# Substitutions in a minibinder against the Acinetobacter hemin receptor

The target was the hemin receptor from Acinetobacter.

Target sequence: MAIELPPTLGPHEGRELELLLSGEKPIALFYEEVPDEFLSHLTSDNLKKIMKTFPTQHANKTITFCLIYKNAPKSHLNELLSILEQSLLQKGFQPTIERRIGQLLGYRKIDIEYYLNHIARRLQ

Starting minibinder sequence: GPSVRELRKRLRIALKRAGRYSSPYIIMEEVPQISDDEPDVPRDDEKVETLVELLVDRFEGGDQ

The two are predicted to dock like this:
């Protein structure tokens, strides 16, 4: 009998390196710094990174997004950076933006929709 | 839903538990699972505090 797990974004937590190397995850997103476990793979160019810093709506505060990928298309990388920048210019929950980010990060549709419903329920 | 103060506490705890650099999407999923009984944690990491404020903005419309 197959074990069914509930929908969640948690299956990628702590497994991003494994999933990037296997090709199951096209892009991993982290705030600010690269986790130590990635460093040897970045040095060997087996994985690649993009780091980009954006201003926030909070005065004098910036945030840096780190994208780590193996073979992701440049168009998807650029789209993700653009959407992340757009998300910083708005307040409140933006389901369309969140859905596309989840898709670009390689989450399953059922997990993304669980997340969106979870947040929407929190806001009601 | 939790007050903004409680949301900040939960976000700080979640960010510190996730280690340094979890995806924002994972953090947002974990927040409702943190008990109100959890003790607060120190405000000793400016990057965490910036992330807390960014993520609070995403909940702002639904909080009191």

All structures and binding effects described here were computed, not measured.

## The contact faces of binder helices 2 and 3

The first mutant combined L51D/F59Y in helix 3, where L51 had rested against target Y31 and I63, and F59 against target I119, R122 and L123. Predicted affinity fell. The mutant could not be placed reliably on the target. A carboxylate among nonpolar neighbours may have been costly, though the added hydroxyl at 59 could also have contributed.

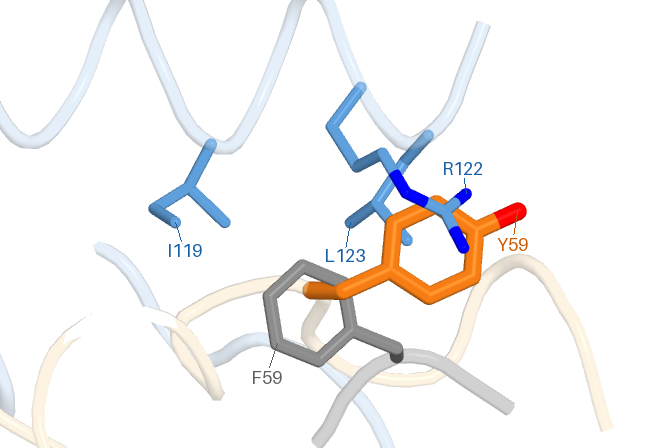
F59Y laid onto the starting pose, with the old side chain in gray, the new one in orange and target I119, R122 and L123 in blue. Throughout, dashed lines are the polar contacts of just the one model drawn; some don't hold up in repeat predictions, and the text doesn't count them.

I26Y/E46K replaced a helix 2 isoleucine lying against target L9, E13 and Y107, and a helix 3 glutamate that grazed target K61. The pair was predicted to diminish binding. Its contacts were uncertain, but tyrosine may have been too bulky for the isoleucine's site.

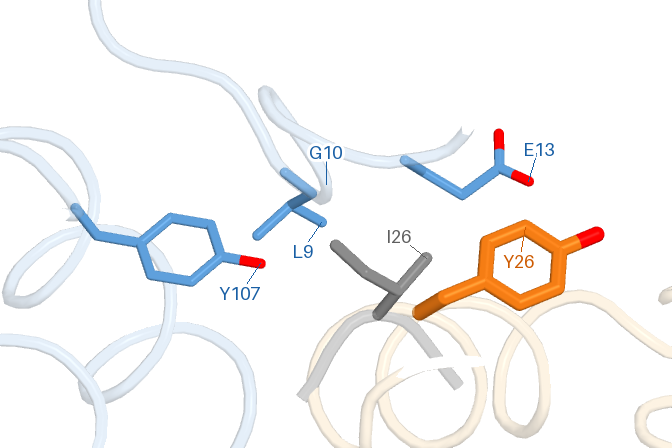
I26Y beside target L9, G10, E13 and Y107.

I26S/T50R shortened that same isoleucine and lengthened T50, which touched target K61 from helix 3. Predicted affinity stayed about level, and the starting design was kept. No dependable structure emerged to suggest whether both substitutions were harmless or one offset the other.

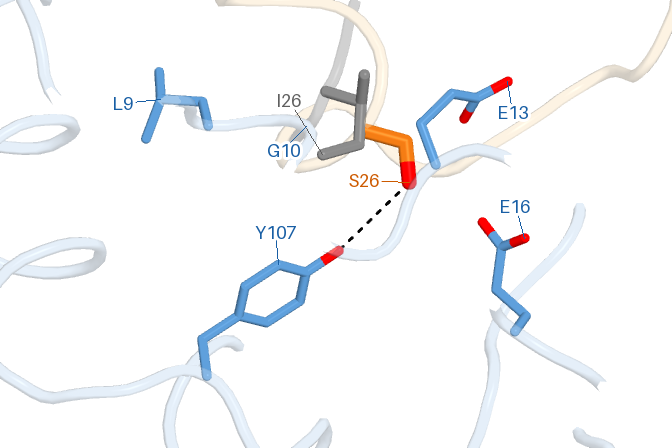
I26S with target L9, E13, E16 and Y107.

I26S/R58L paired the serine with the loss of a helix 3 arginine, which had made a salt bridge to target E98 and a backbone hydrogen bond with target F93. Predicted affinity dropped. The binding geometry was unresolved. Since serine had been tolerated alongside T50R, leucine's inability to form the salt bridge was a plausible cause, though not an isolated one.

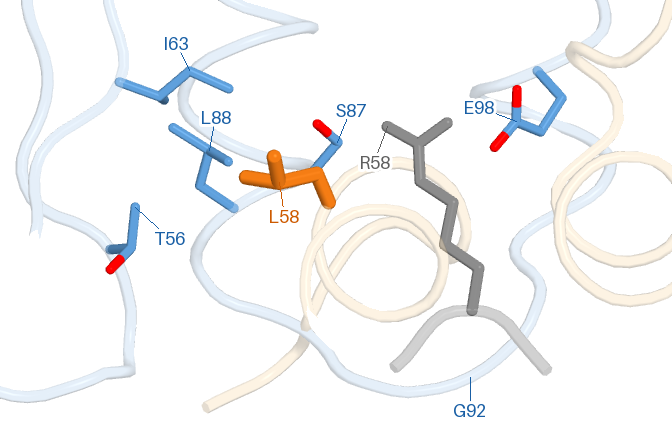
R58L laid onto the starting pose, near target I63, S87, L88 and E98.

P24I/M28F altered helix 2, where P24 met target L29 and Y31, and M28 met target Y115 and I119. Predicted binding was essentially unchanged, and neither substitution was kept. Both sites remained hydrophobic, which might explain the tolerance, but the new contacts could not be assigned.

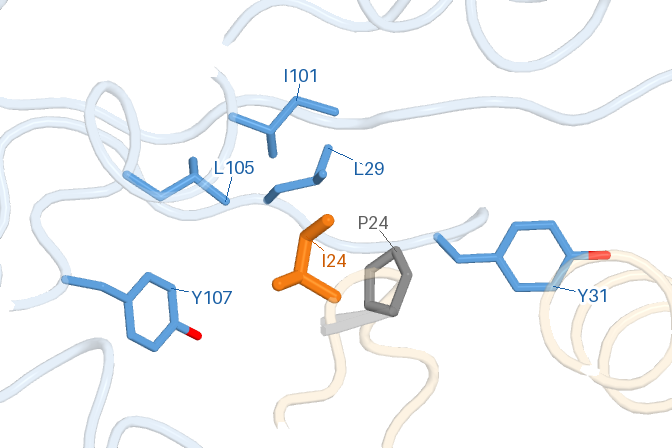
P24I among target L29, Y31, I101, L105 and Y107.

Y25E/L51Y removed a helix 2 ring lying against target E98, I101 and Y115, and added a ring where L51 met target Y31 and I63. This mutant was predicted to diminish binding. With no trustworthy structure, repulsion between binder E25 and target E98, or crowding at binder position 51, remained only possibilities.

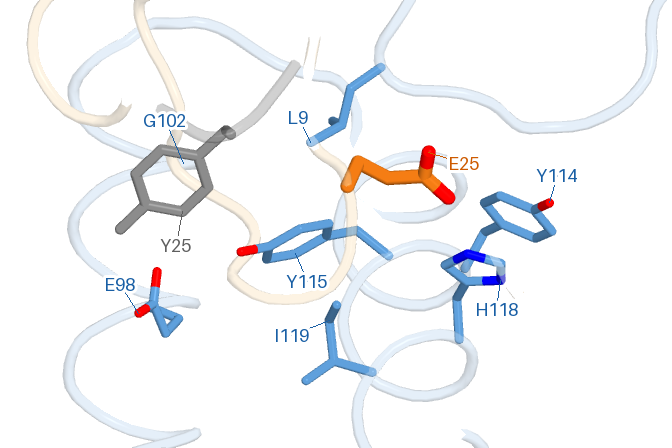
Y25E laid onto the starting pose, near target E98, G102, Y115 and I119.

## The target's G10–E13 loop and the area around L123

I26E/E60K put an acid in place of the isoleucine beside target L9, E13 and Y107, and reversed the charge of a helix 3 residue that had no steady partner. Predicted affinity rose sharply, making this the best design so far.

Binder E26 hydrogen-bonded to target Y107 and to the backbone of target H12 and E13, while binder K60 bonded to the backbone of target L123. A carboxylate can accept hydrogen bonds from a loop's amide groups, which may have outweighed repulsion from nearby target E13 and E16. Elsewhere, binder R20 gained a salt bridge to target E16, and binder Y21 a backbone hydrogen bond with target Y31. The gain could not be divided between the two substitutions.

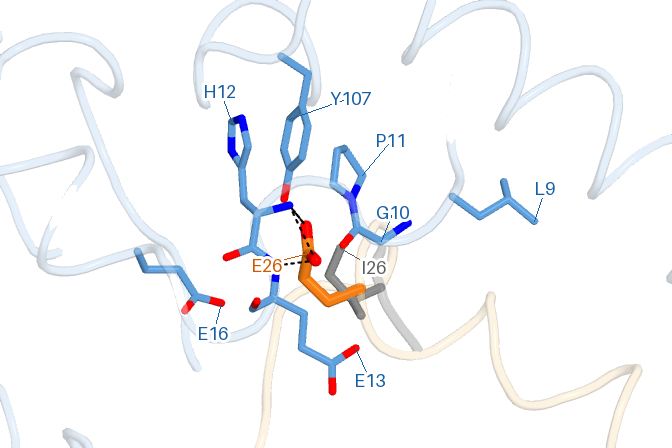
I26E with target G10, H12, E13, E16 and Y107.

On this new background, S22Q/E26P changed a loop serine that skimmed target E16, L29, F30 and Y31, along with the glutamate bonded to the target loop. Predicted affinity fell steeply. No reliable placement was found. Proline cannot reproduce the carboxylate's hydrogen bonds and may have strained helix 2, although an effect of the glutamine could not be excluded.

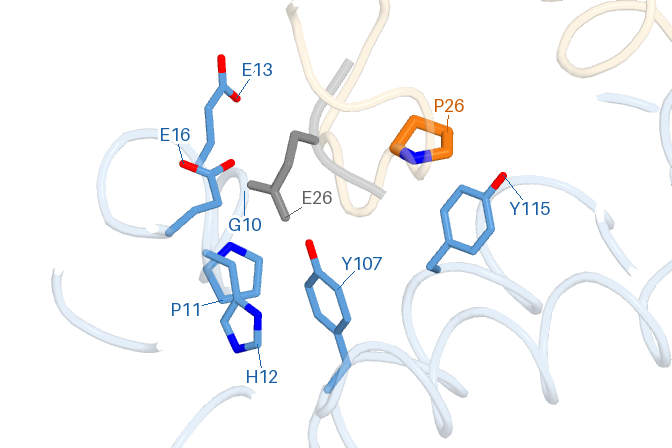
E26P near target G10, H12, E13 and Y107.

P2L/L51I changed a loop proline touching target L123 and the helix 3 leucine touching target Y31. The pair was predicted to boost binding, and both substitutions were carried forward. Binder I51 stayed against target Y31. Binder L2 still touched target L123, now joined by binder L7 and M28, and added a backbone hydrogen bond with target R122. Leucine has the backbone NH that proline lacks, which may have helped, but so might isoleucine's different shape at 51.

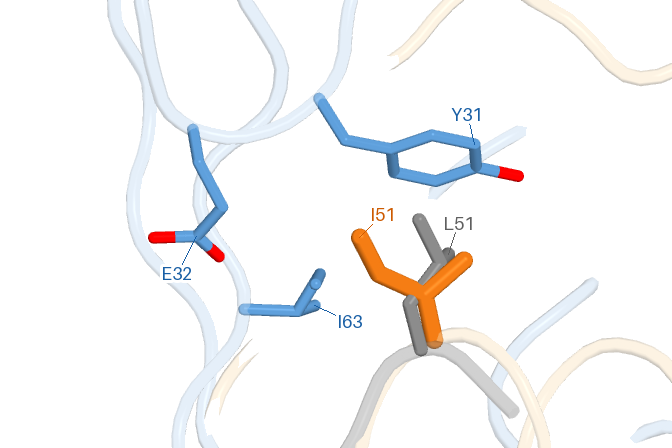
L51I beside target Y31, E32 and I63.

## Along binder helix 2

M28Q/E29R replaced a methionine lying against target Y115 and L123 and a glutamate lying against target L9 and G10. It was predicted to diminish binding greatly. Binder Q28 hydrogen-bonded to target Y115 and binder R29 formed a salt bridge with target D111, but binder positions 2 and 28 lost touch with target L123. The new polar contacts perhaps failed to repay the lost nonpolar packing and the cost of shedding water.

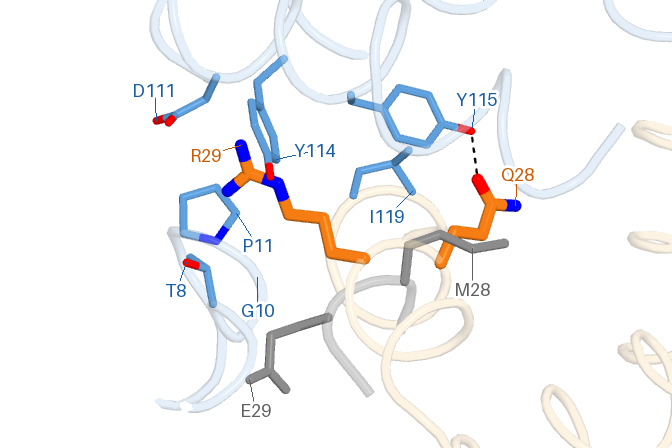
M28Q/E29R with target P11, D111, Y115 and I119.

E26H changed only the glutamate that bonded to target Y107 and the backbone of target H12 and E13. Predicted affinity fell by a wide margin. Histidine made hydrogen bonds to target E16, Y107 and the E13 backbone, but no longer engaged target G10 or H12. This single substitution showed the importance of position 26 and suggested that a carboxylate's fit to the loop mattered more than relief from neighbouring negative charges.

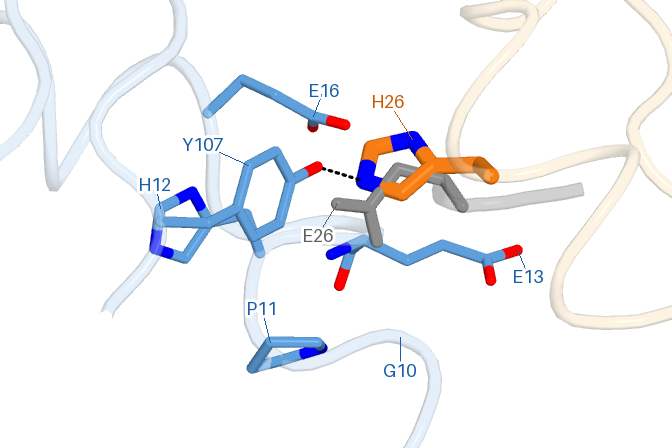
E26H beside target G10, H12, E13, E16 and Y107.

P24W/K60H enlarged the proline next to target Y31 and replaced the lysine bonded to the backbone of target L123. The mutant was predicted to diminish binding severely. Binder W24 spread across target E98, I101, G102, L105 and Y115, whereas binder H60 only brushed target L123 and Q124. The salt bridge from binder R20 to target E16 also vanished. The large ring may have displaced useful interactions, or the lost lysine bond may have been decisive.

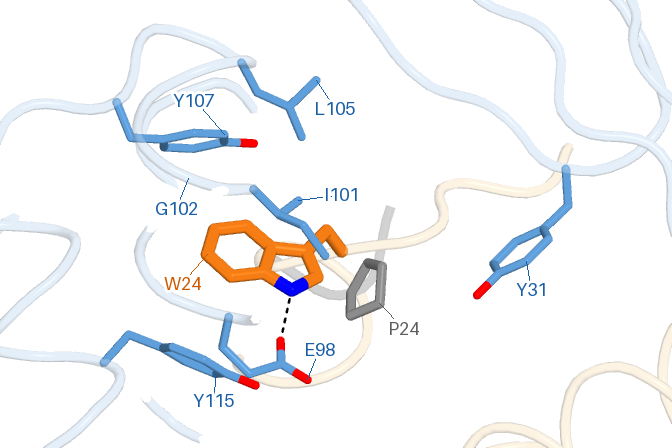
P24W among target Y31, E98, I101, L105 and Y115.

P32S replaced a helix 2 proline that leaned on target H118. Predicted affinity rose, and this became the best design so far. Serine made only glancing contact with target L9 and H118, so its own contacts did not explain the gain. Removing proline may have relaxed the helix and let the binder settle differently, consistent with binder F59 regaining contact with target L123.

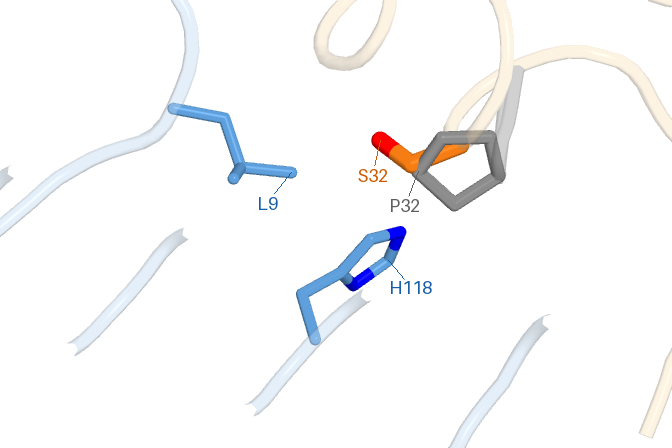
P32S with target L9 and H118.

Y25L exchanged a tyrosine that nestled among target I101, G102, Y107, I112 and Y115 and hydrogen-bonded to the backbone of target E98. Predicted affinity hardly moved, so tyrosine stayed. Leucine preserved the packing against target Y107 and Y115 and a backbone hydrogen bond with target G10, which apparently sufficed.

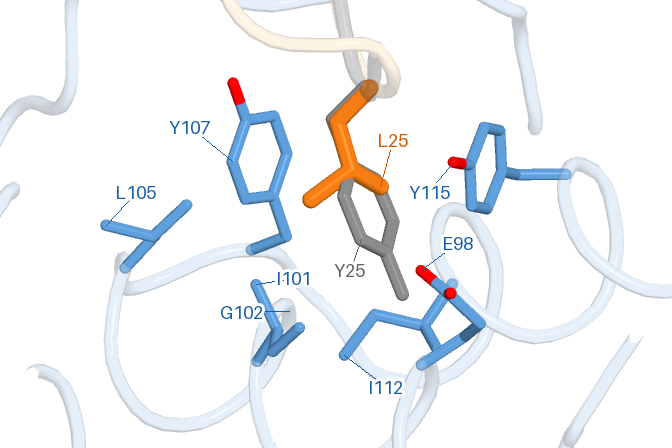
Y25L among target E98, I101, Y107, I112 and Y115.

## Contacts around target K61, L9 and K91

E46K, now made alone, reversed the charge of a glutamate that had come to form a salt bridge with target K61. Predicted binding remained about the same, and the substitution was not kept. The lysine found no steady partner, suggesting that the bridge contributed little. This also pointed toward tyrosine as the liability in I26Y/E46K, although that mutant had a different background.

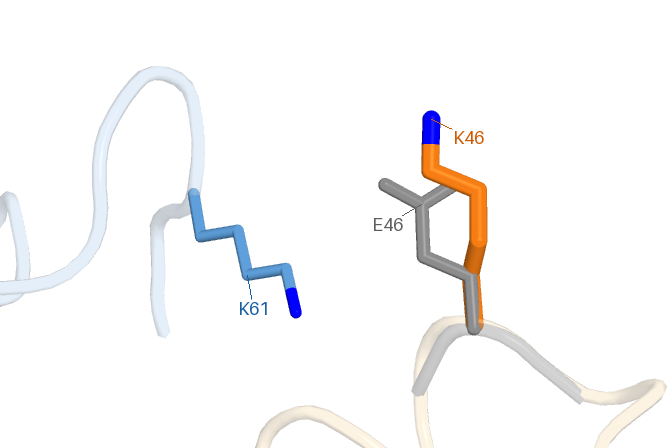
E46K and target K61.

E29Y/L54V changed a helix 2 glutamate touching target L9 and a helix 3 leucine touching target T56, I63 and L88. Predicted affinity held roughly steady, leaving the best design so far in place. Valine kept the leucine's partners, and tyrosine extended over target P7, L9, G10, P11, Y114 and I119. Binder L2 and Y25 lost their backbone hydrogen bonds to the target, however, possibly cancelling the value of the broader contact.

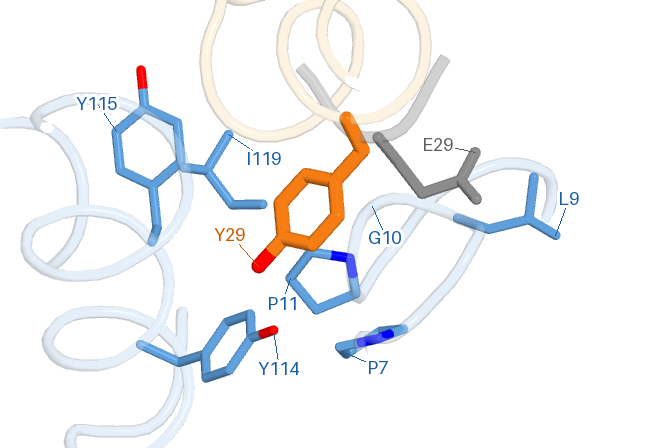
E29Y with target P7, L9, P11, Y114 and I119.

D57R reversed the charge of a helix 3 aspartate that made a salt bridge to target K91 and a backbone hydrogen bond with target G92. It was predicted to leave binding about unchanged and was not adopted. Arginine retained the backbone bond, still lay against target K91 and added a hydrogen bond to target Q57, which may have compensated for the lost bridge.

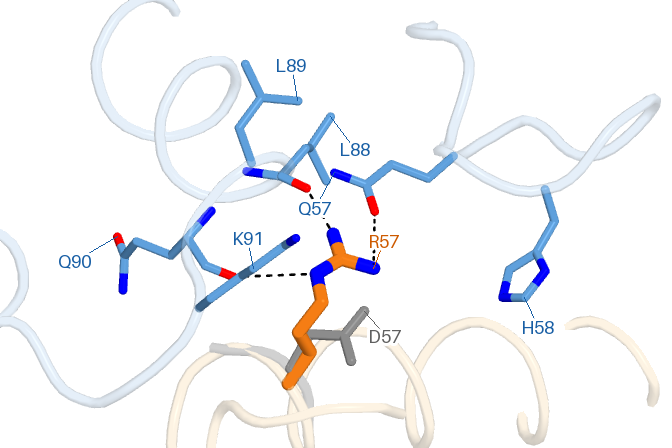
D57R near target Q57, H58, L88 and K91.

## The whole interface

The best design overall carried P2L/I26E/P32S/L51I/E60K. Its predicted affinity was far above that of the starting design, and its interface was modelled with confidence.

Final minibinder sequence: GLSVRELRKRLRIALKRAGRYSSPYEIMEEVSQISDDEPDVPRDDEKVETIVELLVDRFKGGDQ

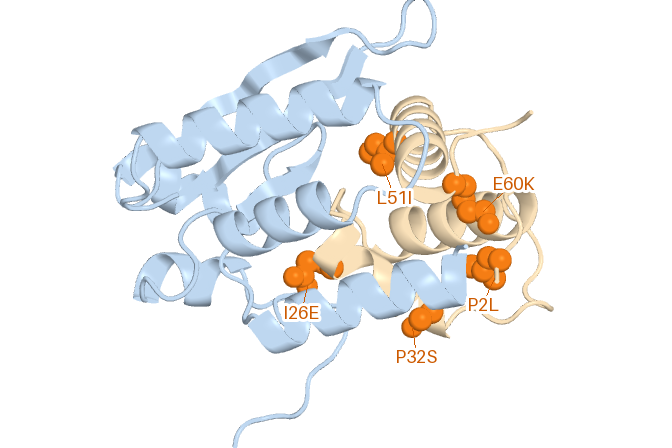
The final complex, with the target in pale blue, the binder in pale orange and the side chains that differ from the start as orange spheres.

The predictions most clearly favored glutamate at binder position 26, hydrogen-bonded to target Y107 and the H12–E13 backbone despite the acidic surroundings. They also favored serine over proline at 32. Lysine at 60 and leucine at 2, both beside target L123, and isoleucine at 51, against target Y31, belonged to favorable pairs, so their individual worth remained uncertain.

Hydrophobic side chains at binder positions 24, 25, 28, 51, 54 and 59 supplied much of the modelled packing, with some latitude in shape: leucine served about as well as tyrosine at 25. Among the salt bridges, the one from binder R58 to target E98 appeared worth preserving, whereas binder positions 46 and 57 accepted either charge.

The predictions disfavored histidine at binder position 26. On the weaker evidence of paired substitutions, they also argued against proline or tyrosine there, acids at 25 or 51, tyrosine at 51 or 59, and the combinations M28Q/E29R and P24W/K60H. Extra contacts alone did not ensure higher predicted affinity, and the favored designs combined hydrogen bonds to the target's backbone with nonpolar packing around target Y31, Y115 and L123.